Target, a STAS domain-containing protein from Pseudomonas: MFSITEGTQDTPTLMHVKGDLTIYEVRQAHELLMPLISTQAQAWQLDLSGVDEIDSAGVQLLLALQRELSLSGASATVSAASPSVMEMTGLLALDVLQPVAQAED

Starting nanobody (VHH): DVQLVESGGGLVQPGGSLRLSCAASGFTFSIKTMGWFRQAPGKEREFIGAINPSGGIIFYAVSVKGRFTISRDNSKNTLYLQMNSLRPEDTAVYYCAASRGNTFSPLELYAYWGQGTLVTVSS

Folding the sequences together gives this model.
């Protein structure tokens, strides 16, 4: 499940993901989420703390979201991540999908 | 005939909670994007949020920032709005609406509307 709270020029678009983010969810989510980027072309904040299971297809969806936002001059940052998300992104060496509290120094 | 009937409105104290229901009939509920709107006296109708047909994607207006939760039960043809941390400015008639098509867009024109249920937040 994806819960999006509308952003403004002064506040990011908030996305909370709850449940599984695997191959079984990704295609439909991609088709429904990508059009929202055109209306929400500001910074996004991703709360992934509610993600139970994630696979490489789920990671690819998150990377596609970041890429589409980047094309619009925006970005997505992760504000929180579940243990499953931390493990998967760590195994794939994808620091960009880890919470900002782990920001590059 | 398409029919949307809201229920569950009433008087609640600030900080309280209320759950609204919207019973749908006369169309295939499970393929429609559903939305919640509200209209305070003398104000324009305000979009609250929308939920896609499967319930897997929900979009909220900034004004309800984390206080409201939209859900649906396609087996019961019912849309829900859980309202928490209610404030006097949430006082309004609340409407459910159904999209004309099945494409998820929060700014889409909604073709079908309920008659509304009144929510009053007052001490």
């Amino acid at each position: 499940m994806f819960s999006i709270t509308e952003g403004t020029q002064d506040t990011p678009t908030l996305m909370h993901v709850k449940g599984d983010l695997t191959i079984y969810e990704v295609r439909q989510a991609h088709e429904l989420l990508m059009p929202l980027i055109s209306t929400q072309a500001q910074a996004w904040q991703l709360d992934l703390s509610g993600v139970d299971e994630i696979d490489s297809a789920g990671v690819q969806l998150l990377l596609a979201l970041q890429r589409e936002l980047s094309l619009s001059g925006a970005s997505a940052t992760v504000s929180a991540a579940s243990p499953s998300v931390m493990e998967m992104t760590g195994l794939l060496a994808l620091d960009v999908l880890q919470p900002v509290a782990q920001a590059e120094d | 005939d398409v029919q949307l009937v809201e229920s569950g409105g009433g008087l609640v104290q600030p900080g309280g909670s209320l759950r609204l229901s919207c019973a749908a009939s006369g169309f295939t509920f499970s393929i429609k994007t559903m939305g919640w709107f509200r209209q305070a006296p003398g104000k324009e109708r305000e979009f609250i949020g929308a939920i896609n047909p499967s319930g897997g994607i929900i979009f909220y207006a900034v004004s309800v920032k984390g206080r409201f939760t939209i859900s649906r039960d396609n087996s019961k043809n019912t849309l829900y709005l859980q309202m928490n941390s209610l404030r006097p400015e949430d006082t309004a008639v609340y409407y459910c609406a159904a999209s004309r098509g099945n494409t998820f867009s929060p700014l889409e024109l909604y073709a079908y509307w309920g008659q509304g249920t009144l929510v009053t937040v007052s001490s």

The site combines the target's N-terminal strand, the loop after it and a neighbouring helical surface. Binder Gly56, Ile58 and Tyr60, in and just beyond CDR2, pair through backbone hydrogen bonds with target Phe2, Ile4 and Glu6, while CDR3 reaches target Leu36. Numbering is sequential along each chain and follows no antibody scheme. All structures and binding outcomes here are computed predictions, not measurements. Each variant is made from the best design so far, the parent.

## Variant 1: Ile58Phe

Binder Ile58 rests against target Met1 and pairs with the backbone of Phe2 and Ile4. Given Ile58Phe, the model expects greatly diminished binding. No reliable pose emerges. A bulky ring may fit the paired strands less well than a β-branched side chain.

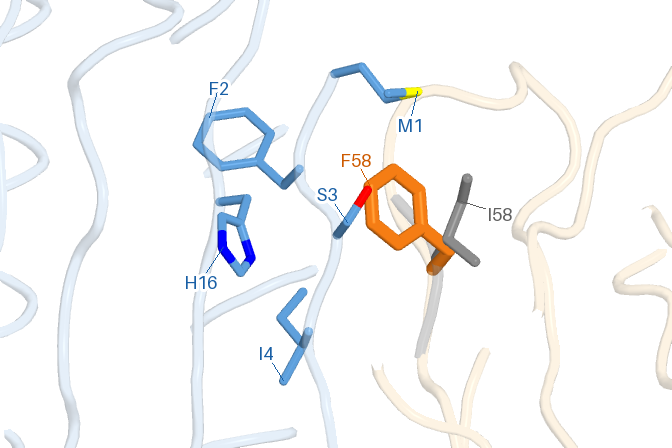
Ile58Phe laid onto the parent's pose near target Met1, Phe2 and Ile4, with the old side chain gray, the new one orange and target residues blue. Here and below, any dashes link polar atoms that lie close in one sampled model; the description keeps to bonds found in a majority of the models.

## Variant 2: Gly56Met, Phe59Ala

Binder Gly56 meets target Phe2 through backbone alone; Phe59 touches target Ile4, Glu6 and Gln40. Relative to the parent, these swaps weaken the predicted association. The binder's placement is uncertain. Losing the ring's surface is a plausible cause, but neither swap is isolated.

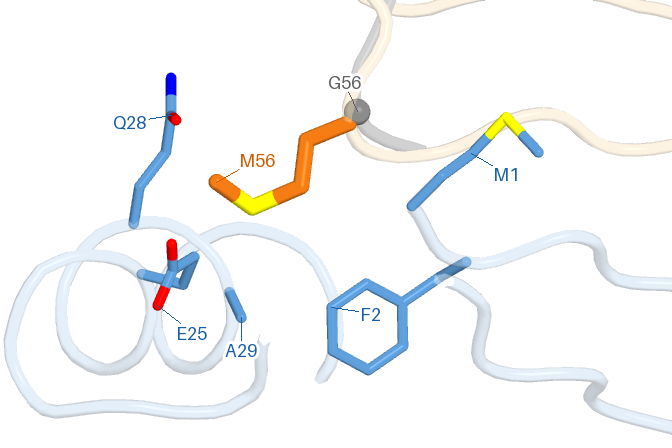
Gly56Met near target Phe2, Glu25 and Gln28.

## Variant 3: Phe59Arg, Phe104Ala, Pro106Val

Binder Phe59 covers target Ile4, while Phe104 and Pro106 lean on target Leu36. In predicted binding, this set is a large step backward. The model settles on no pose, perhaps because too much nonpolar contact goes at once.

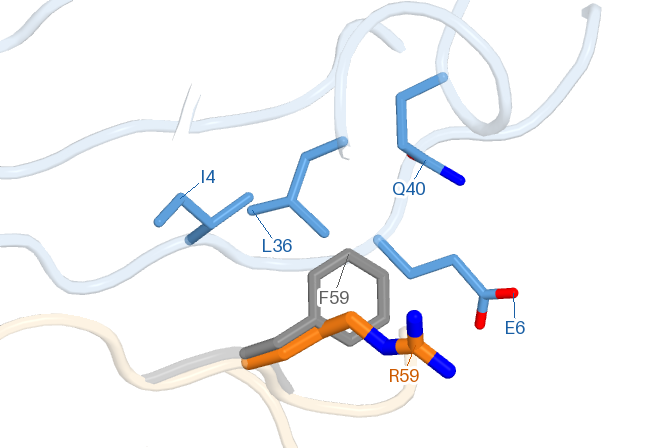
Phe59Arg laid onto the parent's pose near target Ile4, Glu6 and Leu36.

## Variant 4: Gly56Ile, Ile58Trp, Phe104Met

Binder Gly56 and Ile58 pair with the target strand, and Phe104 touches target Leu36. This variant should bind far less tightly than the parent. Its contacts cannot be read reliably. An aromatic at 58 is again suspect, though the other swaps may contribute.

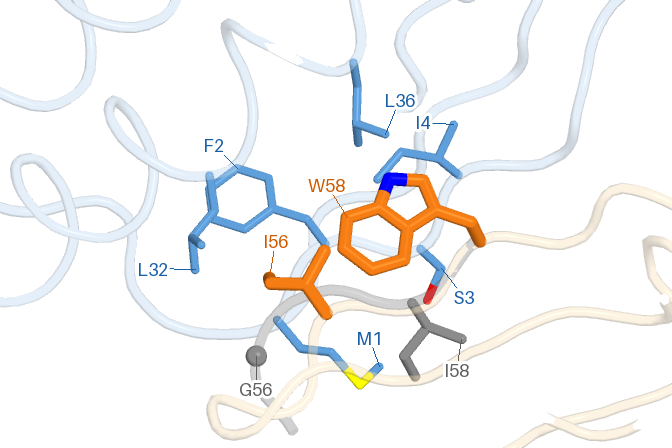
Ile58Trp and Gly56Ile laid onto the parent's pose near target Met1, Phe2 and Ile4.

## Variant 5: Ile57Val, Phe59Leu

Binder Ile57 sits among target Phe2, Leu32 and Leu33; Phe59 lies against target Ile4, Glu6 and Gln40. With both swaps, the model expects much poorer binding. No dependable pose results. Shrinking both side chains may leave the interface underfilled.

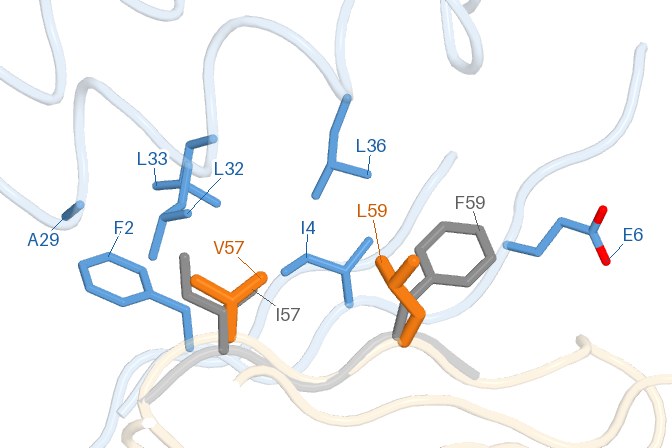
Phe59Leu and Ile57Val laid onto the parent's pose near target Phe2, Ile4 and Leu32.

## Variant 6: Ser99Asn

Binder Ser99, in CDR3, has no lasting target contact. Relative to the parent, Ser99Asn strengthens the predicted association and is carried forward. Asn99 also stays off the target. Binder Ser54 gains a hydrogen bond to target Gln28, and Pro106 leaves target Leu36. The effect may be indirect, through loop shape.

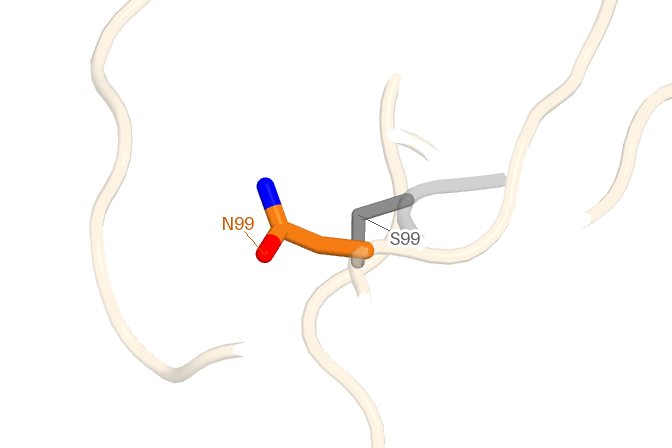
Ser99Asn, with no target residue near enough to draw.

## Variant 7: Gly56Ile

Binder Gly56 offers target Phe2 only backbone hydrogen bonding. In predicted binding, Gly56Ile is an improvement, and this becomes the parent. Ile56 keeps the pairing and adds contact with target Phe2, Glu25 and Gln28, probably covering surface that glycine leaves bare. Binder Pro106 regains target Leu36, while Ile57 loses target Ala29. Variant 4's loss now looks more attributable to its other swaps.

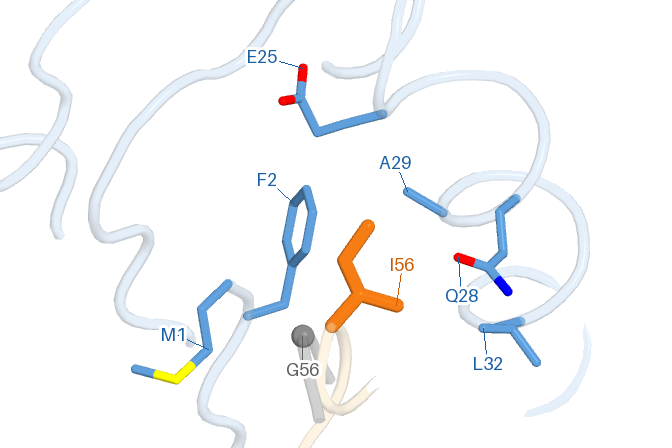
Gly56Ile near target Phe2, Glu25 and Gln28.

## Variant 8: Asn52Asp, Ile57Val

Binder Asn52, in CDR2, touches target Leu32; Ile57 touches target Phe2, Leu32 and Leu33. This variant should bind more tightly than the parent, and both swaps stay. The new residues keep those contacts, while binder Ile56 trades target Glu25 for Leu32. Valine may make room for its neighbour, though Asp52 could equally be responsible. Its acceptance here casts suspicion on Phe59Leu in variant 5.

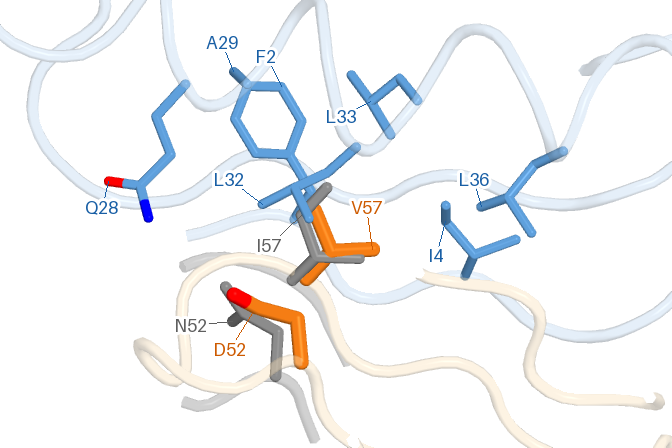
Ile57Val and Asn52Asp near target Phe2, Leu32 and Leu33.

## Variant 9: Lys32Tyr

Binder Lys32, in CDR1, makes no consistent target contact. Given Lys32Tyr, the model expects essentially unaltered binding, so the parent stands. Tyrosine finds no partner either. Binder Lys65 and Pro106 lose target Leu14 and Leu36 respectively, suggesting that those contacts matter little.

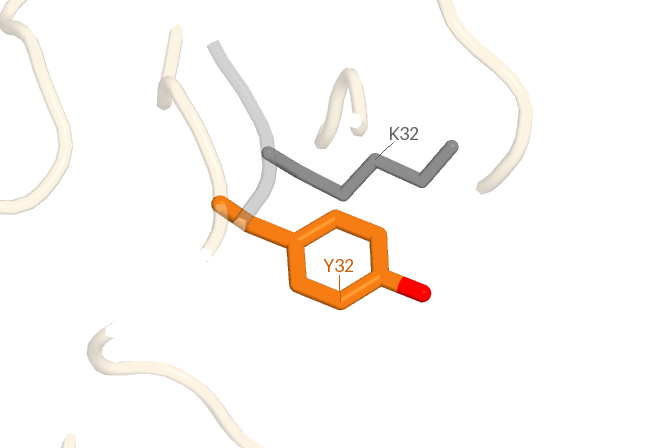
Lys32Tyr, with no target residue within drawing range.

## Variant 10: Ser54Gly, Ser105Arg

Binder Ser54 hydrogen-bonds to target Gln28; Ser105, in CDR3, has no regular partner. Relative to the parent, the swaps leave the predicted association about the same and are not kept. Arg105 forms a salt bridge with target Glu6, but the Gln28 bond disappears, and binder Phe104 and Pro106 release target Leu32 and Leu36 respectively. Gain and losses may cancel.

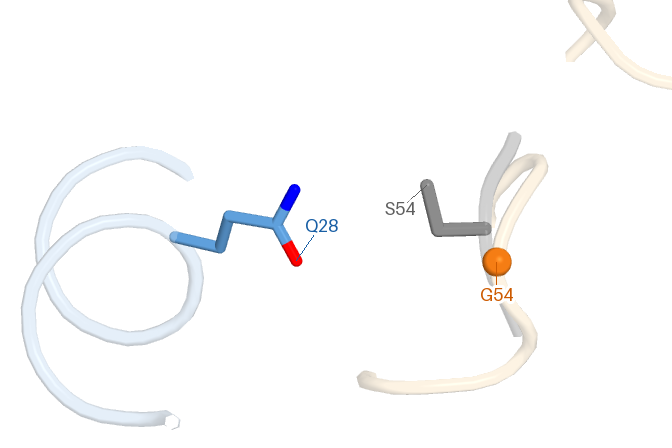
Ser54Gly near target Gln28.

## Variant 11: Ile56His, Ile58Leu

Both binder isoleucines pair with the target strand, Ile56 also touching target Phe2, Gln28 and Leu32, and Ile58 target Met1. In predicted binding, this is a long step back from the parent. No trustworthy pose remains. Histidine may be too polar, or leucine may support the strand less well at 58.

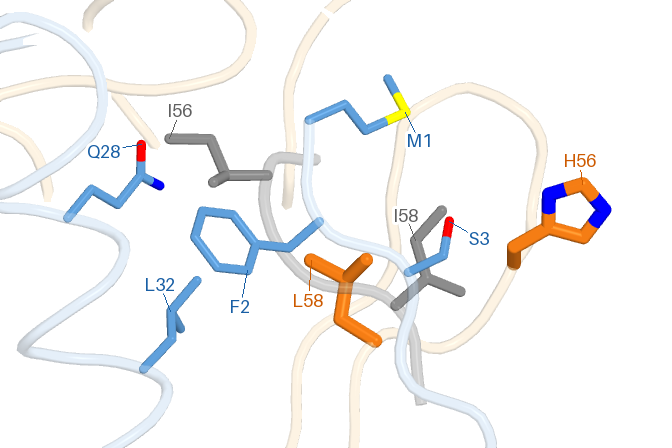
Ile58Leu and Ile56His near target Met1, Phe2 and Leu32.

## Variant 12: Ile31Thr

Binder Ile31, in CDR1, has no stable hold on the target. The Ile31Thr variant should bind about as well as the parent, which stays. Threonine is likewise unengaged, as fits a position outside the interface.

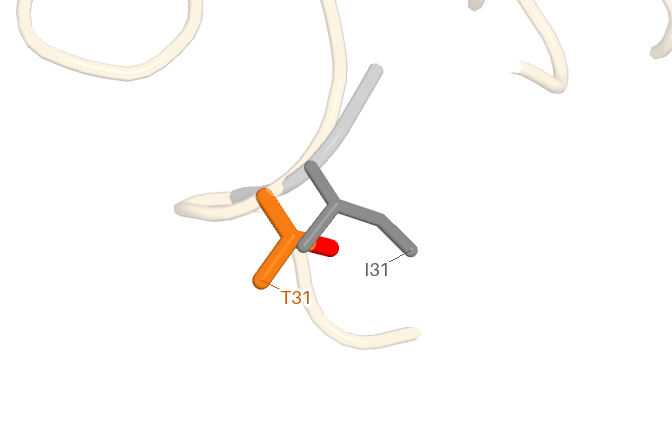
Ile31Thr, with no target residue close enough to show.

## Variant 13: Ile56Leu, Arg100Ser, Leu109Lys

Binder Ile56 lies against target Phe2, Gln28 and Leu32; Arg100 and Leu109, in CDR3, lack persistent contacts. Given these swaps, the model expects improved binding, and all are carried forward. Leu56 keeps the old contacts and adds target Ala29, while binder Lys65 loses target Leu14. Leucine may fit the helix better, although Ser100 and Lys109, still off the target, could help indirectly.

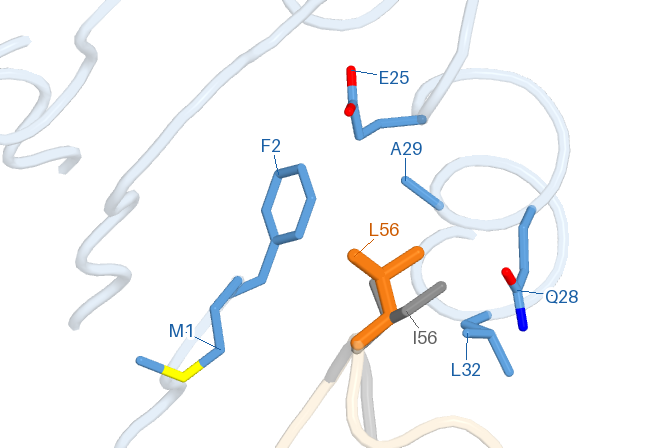
Ile56Leu near target Phe2, Gln28, Ala29 and Leu32.

## Variant 14: Asp52Asn, Leu56Asp, Ser100Arg

Binder Asp52 touches target Leu32, Leu56 spans the target's strand and helix, and Ser100 has no steady partner. Relative to the parent, these swaps sharply weaken the predicted association. Asn52 still touches Leu32 and Arg100 stays free, but Asp56 retains only backbone pairing. Binder Val57 loses target Leu33, while Val62 gains a backbone hydrogen bond to target Glu6. The other swaps restore earlier residues, so a charge at the largely nonpolar site of 56 is the likeliest cause.

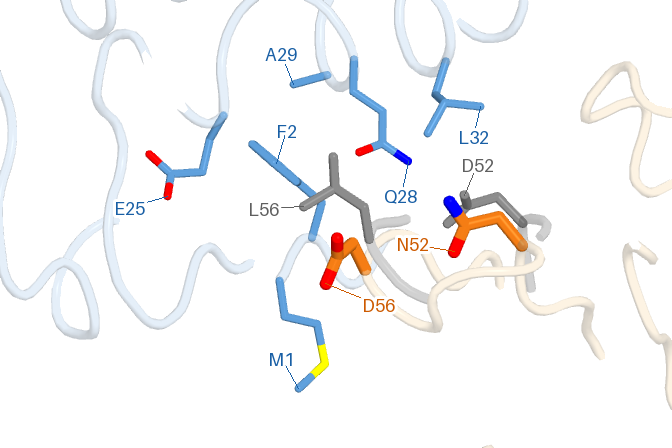
Leu56Asp and Asp52Asn near target Phe2, Ala29 and Leu32.

## Variant 15: Val57Tyr

Binder Val57 nestles among target Phe2, Leu32 and Leu33. In predicted binding, Val57Tyr is a major step backward. Tyrosine trades target Leu33 for Gln28 and Ala29, hydrogen-bonding to the latter's backbone. Its bulk apparently displaces its neighbours: binder Asp52 loses target Leu32, Ser54 its bond to target Gln28, and Leu56 its packing against target Phe2.

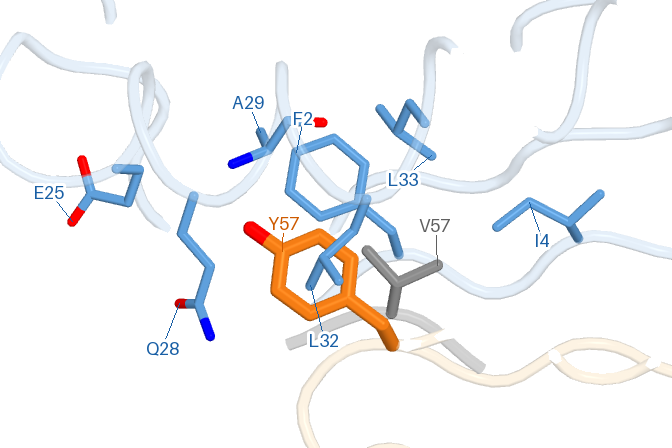
Val57Tyr near target Phe2, Gln28, Ala29 and Leu32.

## Variant 16: Val57Met

Binder Val57 again starts against target Phe2, Leu32 and Leu33. The Val57Met variant should bind about as tightly as the parent and is not adopted. Methionine holds those contacts and adds target Ile4. Its flexible chain probably fits where a rigid ring cannot, though the extra contact brings no clear benefit.

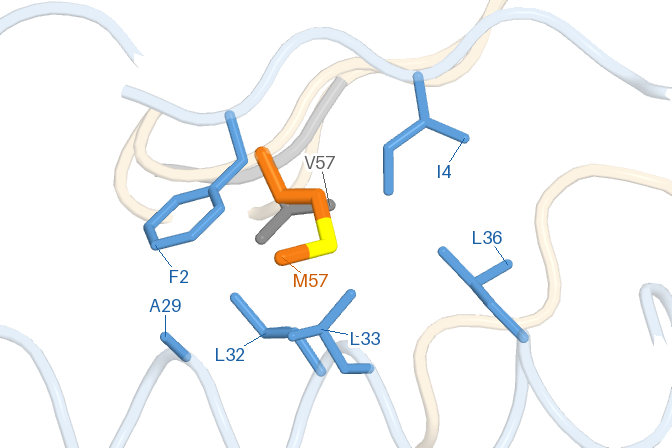
Val57Met near target Phe2, Ile4, Leu32 and Leu33.

## Final design

Variant 13 is the best overall and is predicted to bind far better than the start. It carries Asn52Asp, Gly56Leu, Ile57Val, Ser99Asn, Arg100Ser and Leu109Lys.

Final sequence: DVQLVESGGGLVQPGGSLRLSCAASGFTFSIKTMGWFRQAPGKEREFIGAIDPSGLVIFYAVSVKGRFTISRDNSKNTLYLQMNSLRPEDTAVYYCAANSGNTFSPLEKYAYWGQGTLVTVSS

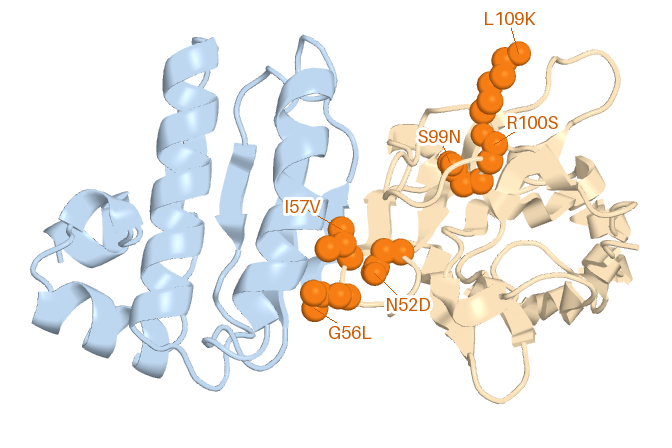
The final complex, with the target pale blue, the binder pale orange and side chains that differ from the start as orange spheres.

## What this target wants

The predictions favor a binder whose backbone at 56, 58 and 60 pairs with the target's N-terminal stretch, while nonpolar side chains cover the surface between strand and helix. They favor leucine or isoleucine at 56, and a modest or flexible hydrophobe such as valine or methionine at 57. Ile58 and Phe59 are best kept: every variant changing either fares worse, although only Ile58Phe is tested alone.

Around this core, binder Asp52, Ser54, Phe104 and Pro106 meet the target's helical surface, and Asn99 appears to help indirectly. The tested CDR1 swaps offer nothing. The predictions argue against aromatic rings at 57 or 58 and, less directly, against polar or charged side chains at 56. A new hydrogen bond or salt bridge brings no predicted gain here when existing packing is lost with it.